# Fitting a helical minibinder to a Mycoplasma PPC domain

A surface rich in lysine and glutamate poses a chemical problem for a binder. Its charges are already well solvated, so a side chain that displaces water must offer something in return. The target here, a PPC domain-containing protein from Mycoplasma marinum, presented such a surface, with threonines, alanines and a few larger nonpolar residues among the charges.

Target sequence: MEYKKLNNGSIALKISIGEKIRESLTKLVADEAIKFAKIEGVGAIENVTLGFLQENGEYKTKEFKEELELLSMKGSIAGDGEIHLHVTLGKKDFSVIGGHFFEGEVIGVGEIFITILSDQSILKKQTGKDKFPTWQLK

Starting minibinder, 92 residues: SKIDFYYNYVEKNTRFLKDPEIFERLVKKVGGDEKKAIRIAGNLLYEFQKEAAEKYKELVDKLGEEEFRKKMKEAVEKIAEKYKKKLEKYLQ

Computed backbone of the complex, before any changes:
């Protein structure tokens, strides 16, 4: 992967052909010590795993081995290194699928904007009736 | 399914690297340097996930679901023990 820090403190990230998106983001977040940010992205990918959160707090997953257009990626980065990603994907017949994004491999391009929102860490914690960790905003 | 087990089990076994109480202890141990704490925990998480993914790729097409779950569970737990020990060296 290649990336550039921009004048406004945001990051432009290009994920190379054959590289995995979540794996690349995890490395970048660690190396740049990102505390709180949002993610947006487009690209062409394959070998995608999506999830849908179940009532028991676990994900039901499905693997899509075909080539897909990454139509949208939306996500957040918390100061504990948590990267929360959802996507919409275009199939060859132009139908759309989507869900919680676990991983996918770039086959054409992976162009991702990381907008740094704070130099103060926001961490995630599972409290009360939470099924998984959520932002601690207090 | 095998992929359901993998992603859910890796998530459970990496939570200690994303635990806010452990993170705050790590920040204190590195002299209040929050960026250094993020780099340490983030690189441990990256390495954990990479090792787990390599093991998943090795096993997923070779084993039926029951044997896959057993061997993948053992592998993820062994990886978790390794990275807990690495983190503990910073928290001493």
């Amino acid at each position: 992967m290649e990336y550039k820090k921009l004048n406004n403190g945001s990051i432009a990230l290009k994920i190379s052909i054959g590289e995995k998106i979540r794996e690349s983001l995890t490395k970048l977040v660690a190396d740049e010590a990102i505390k709180f940010a949002k993610i947006e992205g487009v690209g062409a990918i394959e070998n995608v795993t999506l999830g849908f959160l179940q009532e028991n707090g676990e994900y039901k997953t499905k693997e899509f081995k075909e080539e897909l257009e990454l139509l949208s990626m939306k996500g957040s980065i918390a100061g504990d290194g948590e990267i929360h990603l959802h996507v919409t994907l275009g199939k060859k017949d132009f139908s759309v699928i989507g869900g919680h994004f676990f991983e996918g491999e770039v086959i054409g391009v992976g162009e991702i904007f990381i907008t740094i929102l704070s130099d103060q860490s926001i961490l995630k914690k599972q409290t009360g009736k939470d099924k998984f960790p959520t932002w601690q905003l207090k | 399914s095998k992929i359901d087990f993998y992603y859910n089990y890796v998530e459970k076994n990496t939570r200690f690297l994303k635990d806010p109480e452990i993170f705050e202890r790590l920040v204190k141990k590195v002299g209040g340097d929050e960026k250094k704490a993020i780099r340490i925990a983030g690189n441990l998480l990256y390495e954990f996930q990479k090792e787990a993914a390599e093991k998943y790729k090795e096993l997923v097409d070779k084993l039926g679901e029951e044997e896959f779950r057993k061997k993948m569970k053992e592998a993820v737990e062994k990886i978790a023990e390794k990275y807990k020990k690495k983190l503990e060296k910073y928290l001493q």

All structures and outcomes were computed, so the rankings describe predicted interfaces that no experiment has tested. Each mutant was made from the running best and compared with it, and every edit refers to the binder.

## Mutant 1: Y46D

Y46D produced a large predicted loss and was discarded. Tyr46, in the binder's third helix, had rested against target Glu23, Thr26 and Lys27, whereas the mutant could not be placed reliably on the target. Aspartate probably removed a broad packing surface while bringing negative charge toward Glu23.

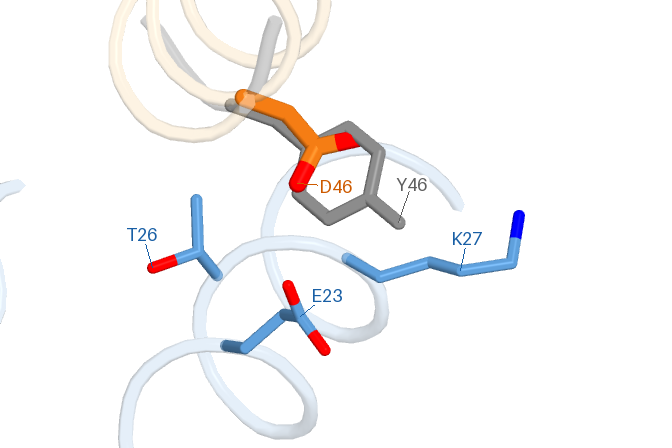
Y46D beside target Glu23, Thr26 and Lys27, with the old side chain gray, the new one orange and target residues blue. Here and below, any dashes link polar atoms that lie close in one sampled model; the text counts only contacts that most of the models share.

## Mutant 2: E34M

E34M ranked worse and was dropped. Binder Glu34, also in helix 3, had formed a salt bridge with target Lys35 and a hydrogen bond to target Ser121. Methionine touched both but made neither bond, suggesting that contact alone was insufficient. Binder Asn43 also lost its hydrogen bond to target Lys27.

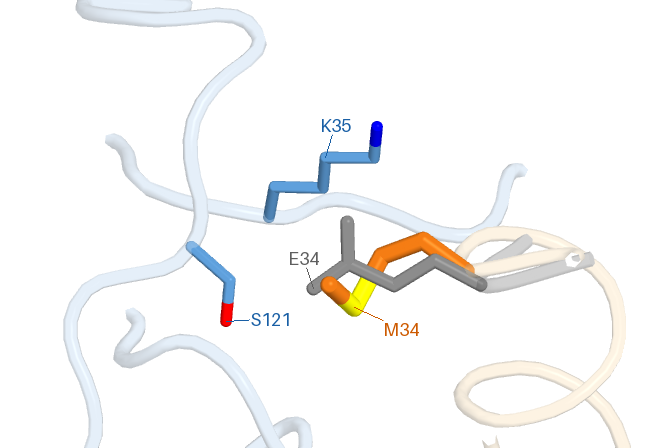
E34M with target Lys35 and Ser121.

## Mutant 3: Y7F

Y7F left the ranking essentially unchanged and was not kept. Like the original tyrosine in helix 1, phenylalanine lay against target Thr49 and Phe102, and it also reached Glu103. The hydroxyl therefore appeared dispensable.

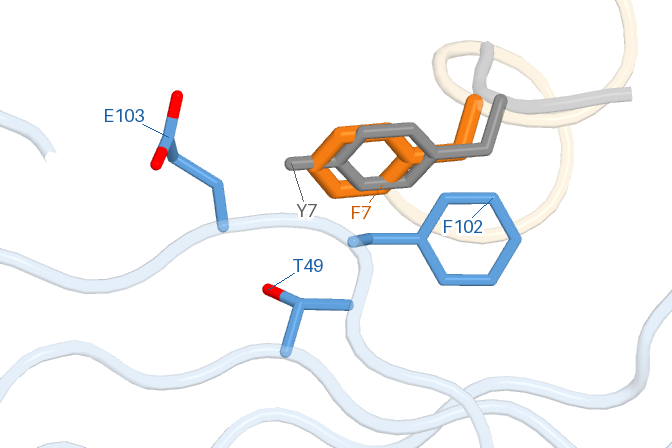
Y7F with target Thr49, Phe102 and Glu103.

## Mutant 4: D4S+Q49E

D4S+Q49E gave a predicted gain and became the running best. In helix 1, Ser4 kept contact with target Thr61 but gave up the hydrogen bonds of Asp4. In helix 3, Gln49 had only grazed target Thr26, whereas Glu49 formed a salt bridge with target Arg22. Binder Lys18 meanwhile lost its salt bridge to target Glu82 and lay near Arg22. Since the edits came together, neither could be credited alone.

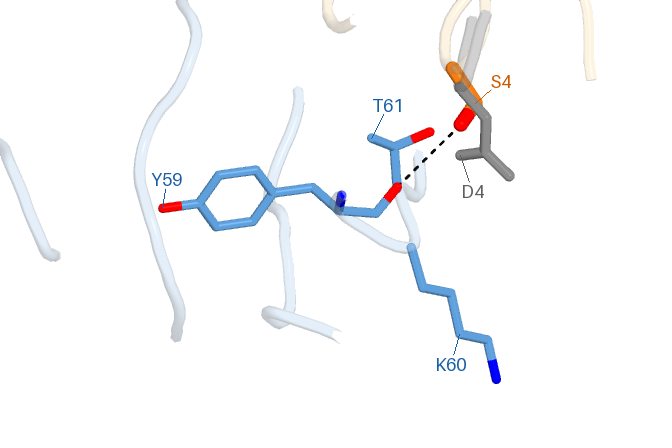
D4S with target Tyr59, Lys60 and Thr61.

## Mutant 5: R39K

R39K scored level with the running best and was set aside. Arg39, in helix 3, had brushed target Ala30, Asp31 and Ala33, and lysine settled against Ala33. One long, positive side chain apparently served as well as the other.

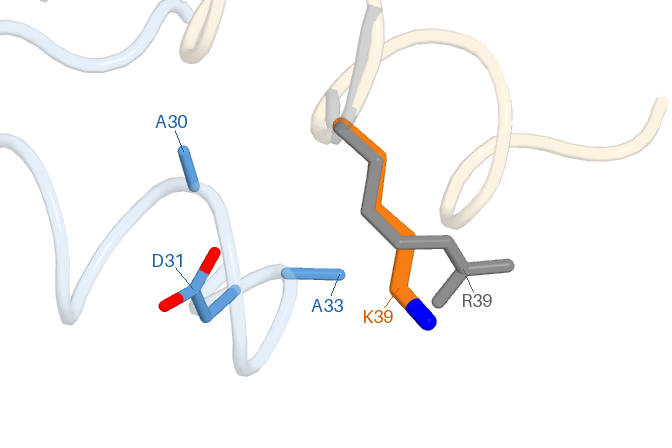
R39K with target Ala30, Asp31 and Ala33.

## Mutant 6: I3S

I3S was computed to be favorable and was carried forward. Near the start of helix 1, isoleucine had leaned on target Thr49 and Glu63. Serine retained the Glu63 contact and hydrogen-bonded to target Thr61, while binder Tyr56 gained a hydrogen bond to Glu63. A small hydroxyl side chain plausibly suited these polar strand residues better than a branched hydrocarbon.

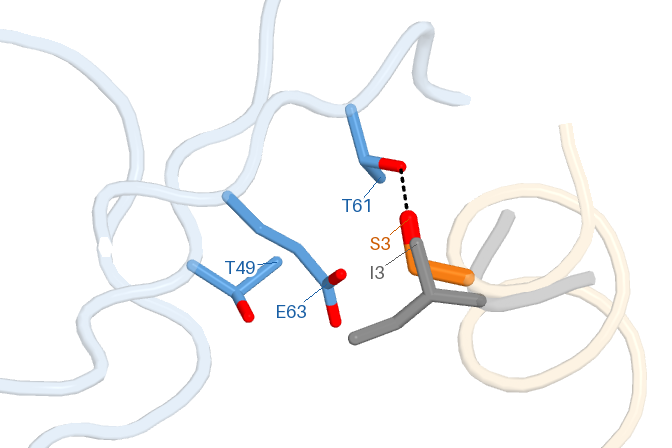
I3S with target Thr49, Thr61 and Glu63.

## Mutant 7: E49M

E49M made no appreciable difference to the ranking, so Glu49 stayed. Methionine exchanged the salt bridge to target Arg22 for packing against Arg22 and Thr26. Either the new contacts compensated, or the bridge had contributed little.

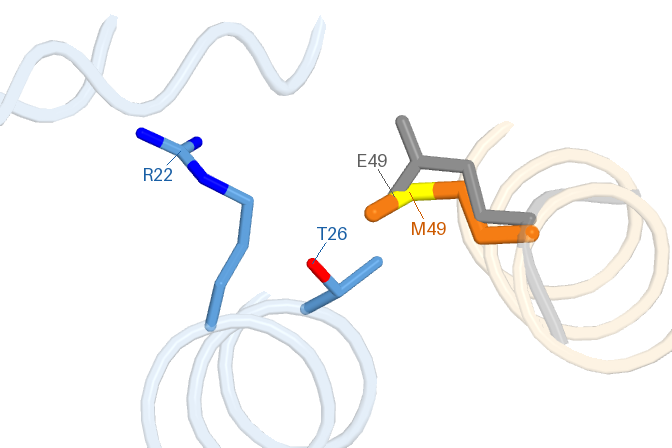
E49M with target Arg22 and Thr26.

## Mutant 8: E49H

E49H ranked alongside the running best and was not adopted. Histidine lost the bridge to target Arg22 and found no lasting partner. With no replacement contact, the result suggested that this bridge was worth little, as is common for ion pairs exposed to water.

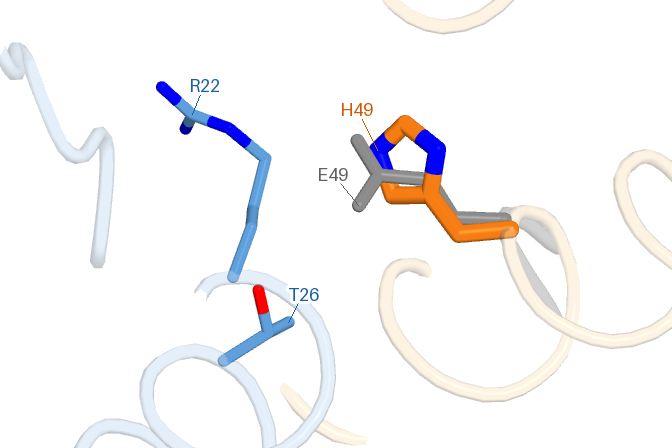
E49H with target Arg22 and Thr26.

## Mutant 9: N8S

N8S was computed to be neutral, and Asn8 remained in helix 1. Asparagine had touched target Glu58 and Tyr59 and hydrogen-bonded to the Tyr59 backbone. The shorter serine made no consistent contact. New hydrogen bonds from binder Ser1 to target Thr61 and binder Ser3 to target Glu63 may have offset this.

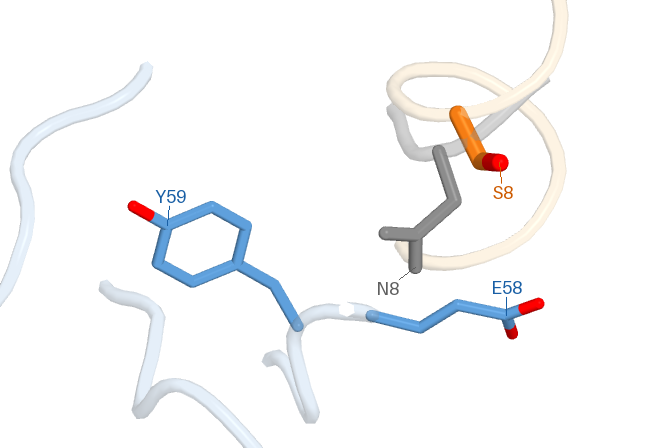
N8S with target Glu58 and Tyr59.

## Mutant 10: E34L

E34L scored below the running best and was rejected. Leucine still lay against target Lys35, but the salt bridge and the hydrogen bond to target Ser121 were gone. As with methionine, a nonpolar group seemed a poor substitute for the carboxylate.

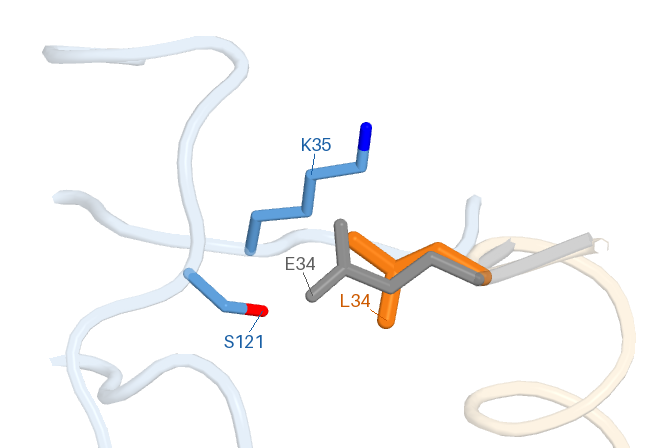
E34L with target Lys35 and Ser121.

## Mutant 11: E34V+I38S

E34V+I38S brought a predicted loss and was not retained. Valine scarcely reached target Lys35 and lacked glutamate's polar bonds. One helical turn away, Ile38 had nestled against target Ala33 and Lys35, whereas serine touched Ala33 and hydrogen-bonded to Lys35. Losing Glu34 could have explained the result by itself, so the effect of Ser38 remained uncertain.

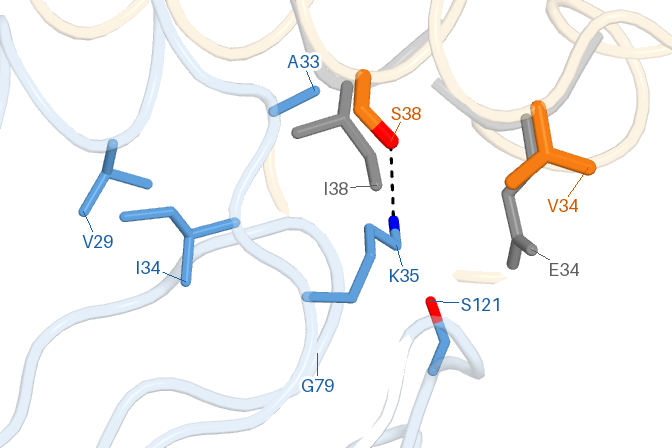
E34V+I38S with target Val29, Ala33, Ile34, Lys35, Gly79 and Ser121.

## Mutant 12: E21D+E49A

With E21D+E49A the ranking held steady, and neither edit was kept. At position 21 in helix 2, both acids made only marginal contact with target Lys125. Alanine at position 49 lost the bridge to target Arg22 and gained nothing, again suggesting that this ion pair was optional.

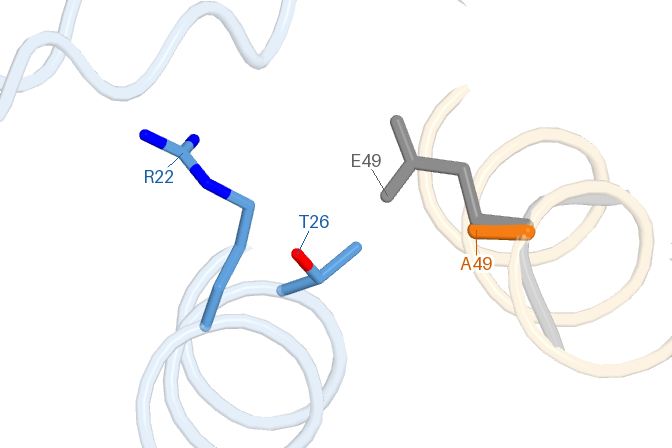
E49A with target Arg22 and Thr26.

## Mutant 13: N43Y

N43Y ranked better and became the new running best. Asn43, in helix 3, had hydrogen-bonded to target Lys27. Tyrosine instead lay against target Ala30 and Asp31 and hydrogen-bonded to Asp31. The gain probably arose because its ring could cover the small, nonpolar alanine while it still offered the acid a polar partner.

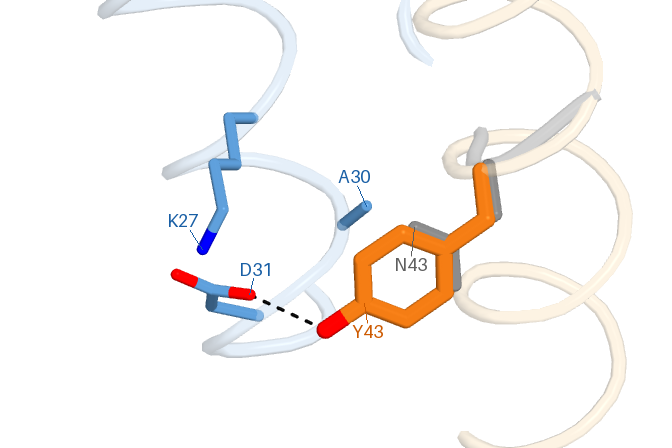
N43Y with target Lys27, Ala30 and Asp31.

## Mutant 14: S4K

S4K scored about the same as the running best, which was retained. In that design, binder Ser4 touched target Thr61, formed a backbone hydrogen bond with it, and bonded to the backbone of target Tyr59. Lysine preserved only the backbone bond to Thr61. Such a bond needs no particular side chain, which may explain the tolerance.

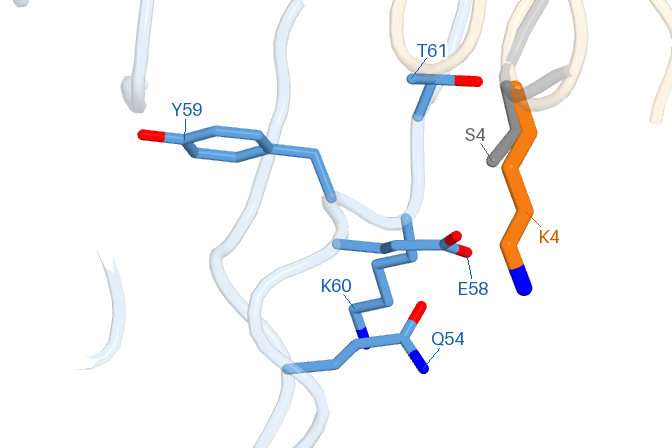
S4K with target Gln54, Glu58, Tyr59, Lys60 and Thr61.

## Mutant 15: I38N

I38N was computed to be unfavorable, so Ile38 stayed. Asparagine touched the same target residues, Ala33 and Lys35, but binder Glu34 lost its hydrogen bond to target Ser121 and the binder's own Lys35 lost contact with target Lys35. An amide probably matched the alanine methyl and the lysine's hydrocarbon stem less well than isoleucine, unsettling its neighbors.

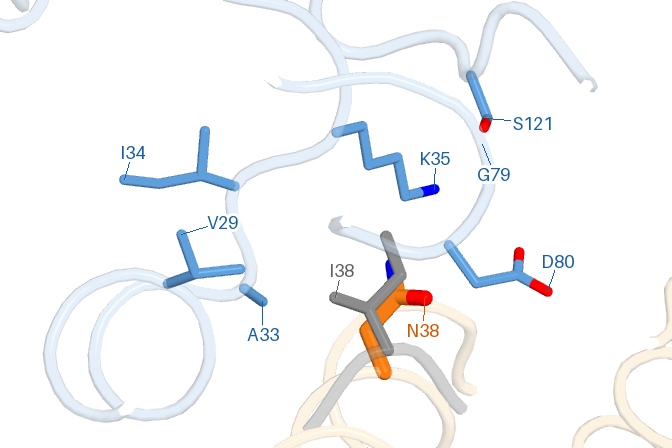
I38N with target Val29, Ala33, Ile34, Lys35, Gly79, Asp80 and Ser121.

## Mutant 16: R15K+E34M

R15K+E34M ranked worse and was abandoned. Arg15, in helix 1, had rested on target Pro133, a contact that lysine did not sustain. Met34 again touched target Lys35 and Ser121 without glutamate's polar bonds. Because E34M alone had been unfavorable in an earlier background, no separate penalty could be assigned to R15K.

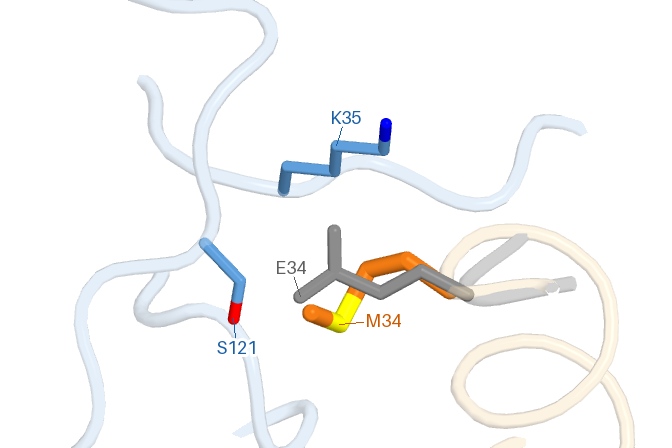
E34M with target Lys35 and Ser121.

## Mutant 17: E34N

E34N led to a predicted loss, and glutamate was kept. The shorter, neutral asparagine hardly reached target Lys35 and made no hydrogen bond to target Ser121. Polarity alone was thus insufficient, and the position seemed to need glutamate's charge, perhaps together with its reach.

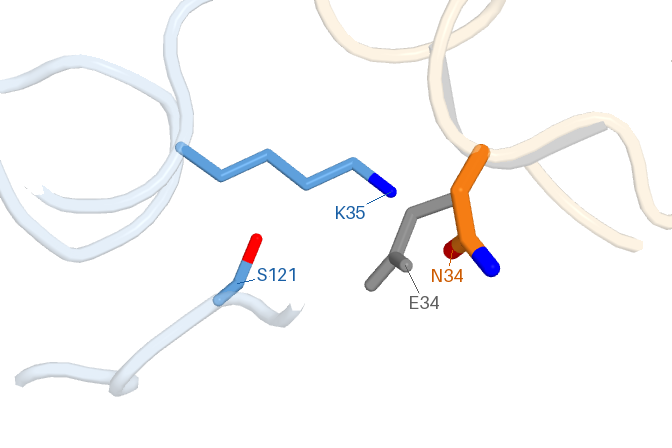
E34N with target Lys35 and Ser121.

## Mutant 18: L17I+K18E

L17I+K18E scored below the running best and was discarded. At position 17 in helix 1, both side chains only skimmed target Asp80. Binder Lys18, although near target Arg22, had formed a salt bridge with target Glu82 in the running best, and Glu18 replaced that attraction with like charges side by side. Repulsion was the likelier cause, but the edits were not tested separately.

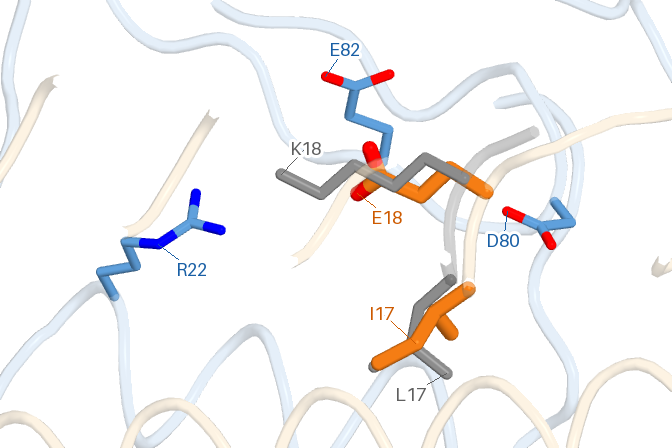
L17I+K18E with target Arg22, Asp80 and Glu82.

## Mutant 19: R39V

R39V was computed to be unfavorable and was not adopted. Binder Arg39 had lain against target Ala33, whereas valine made only glancing contact with Ala30 and Ala33. Since lysine had been tolerated, length or positive charge probably mattered. Valine's low helix propensity may also have contributed.

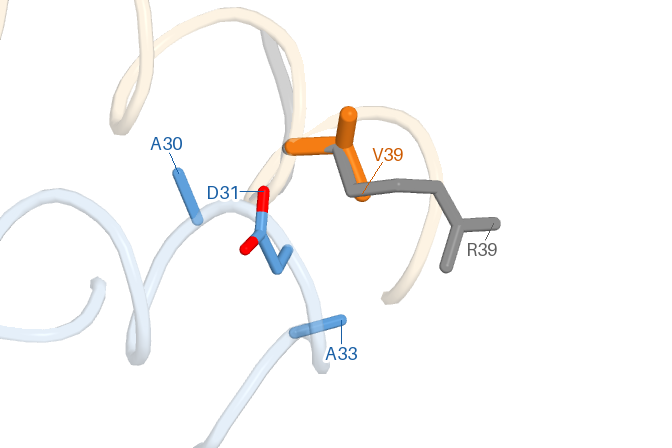
R39V with target Ala30, Asp31 and Ala33.

## The final design

The best design overall was mutant 13, which carried I3S+D4S+N43Y+Q49E. It ranked far better than the starting design, and its interface was predicted with confidence.

Final sequence: SKSSFYYNYVEKNTRFLKDPEIFERLVKKVGGDEKKAIRIAGYLLYEFEKEAAEKYKELVDKLGEEEFRKKMKEAVEKIAEKYKKKLEKYLQ

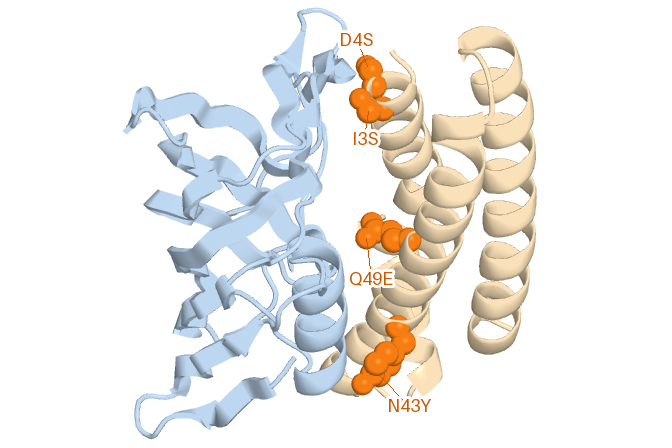
The final complex, with the target pale blue, the binder pale orange and side chains that differ from the start shown as orange spheres.

## What this target wants from a binder

The predictions favored an interface carried largely by binder helix 3. Tyr46 covered target Glu23, Thr26 and Lys27, and Tyr43 combined packing on target Ala30 with a hydrogen bond to Asp31. Position 34 favored glutamate for target Lys35 and Ser121, position 38 favored nonpolar isoleucine beside target Ala33, and position 39 accepted a long, basic side chain.

In helix 1, the predictions favored a small polar residue at position 3 near target Thr61 and, less certainly, lysine at position 18 near target Glu82. Either aromatic residue tested served at position 7, and positions 4 and 8 tolerated change, as did position 49 in helix 3.

The edits to avoid, on these predictions, were aspartate at 46, uncharged replacements at 34, asparagine at 38, valine at 39 and probably an acid at 18. Salt bridges had to be judged individually: every mutant lacking Glu34 ranked worse, whereas Glu49 could be replaced without a predicted cost.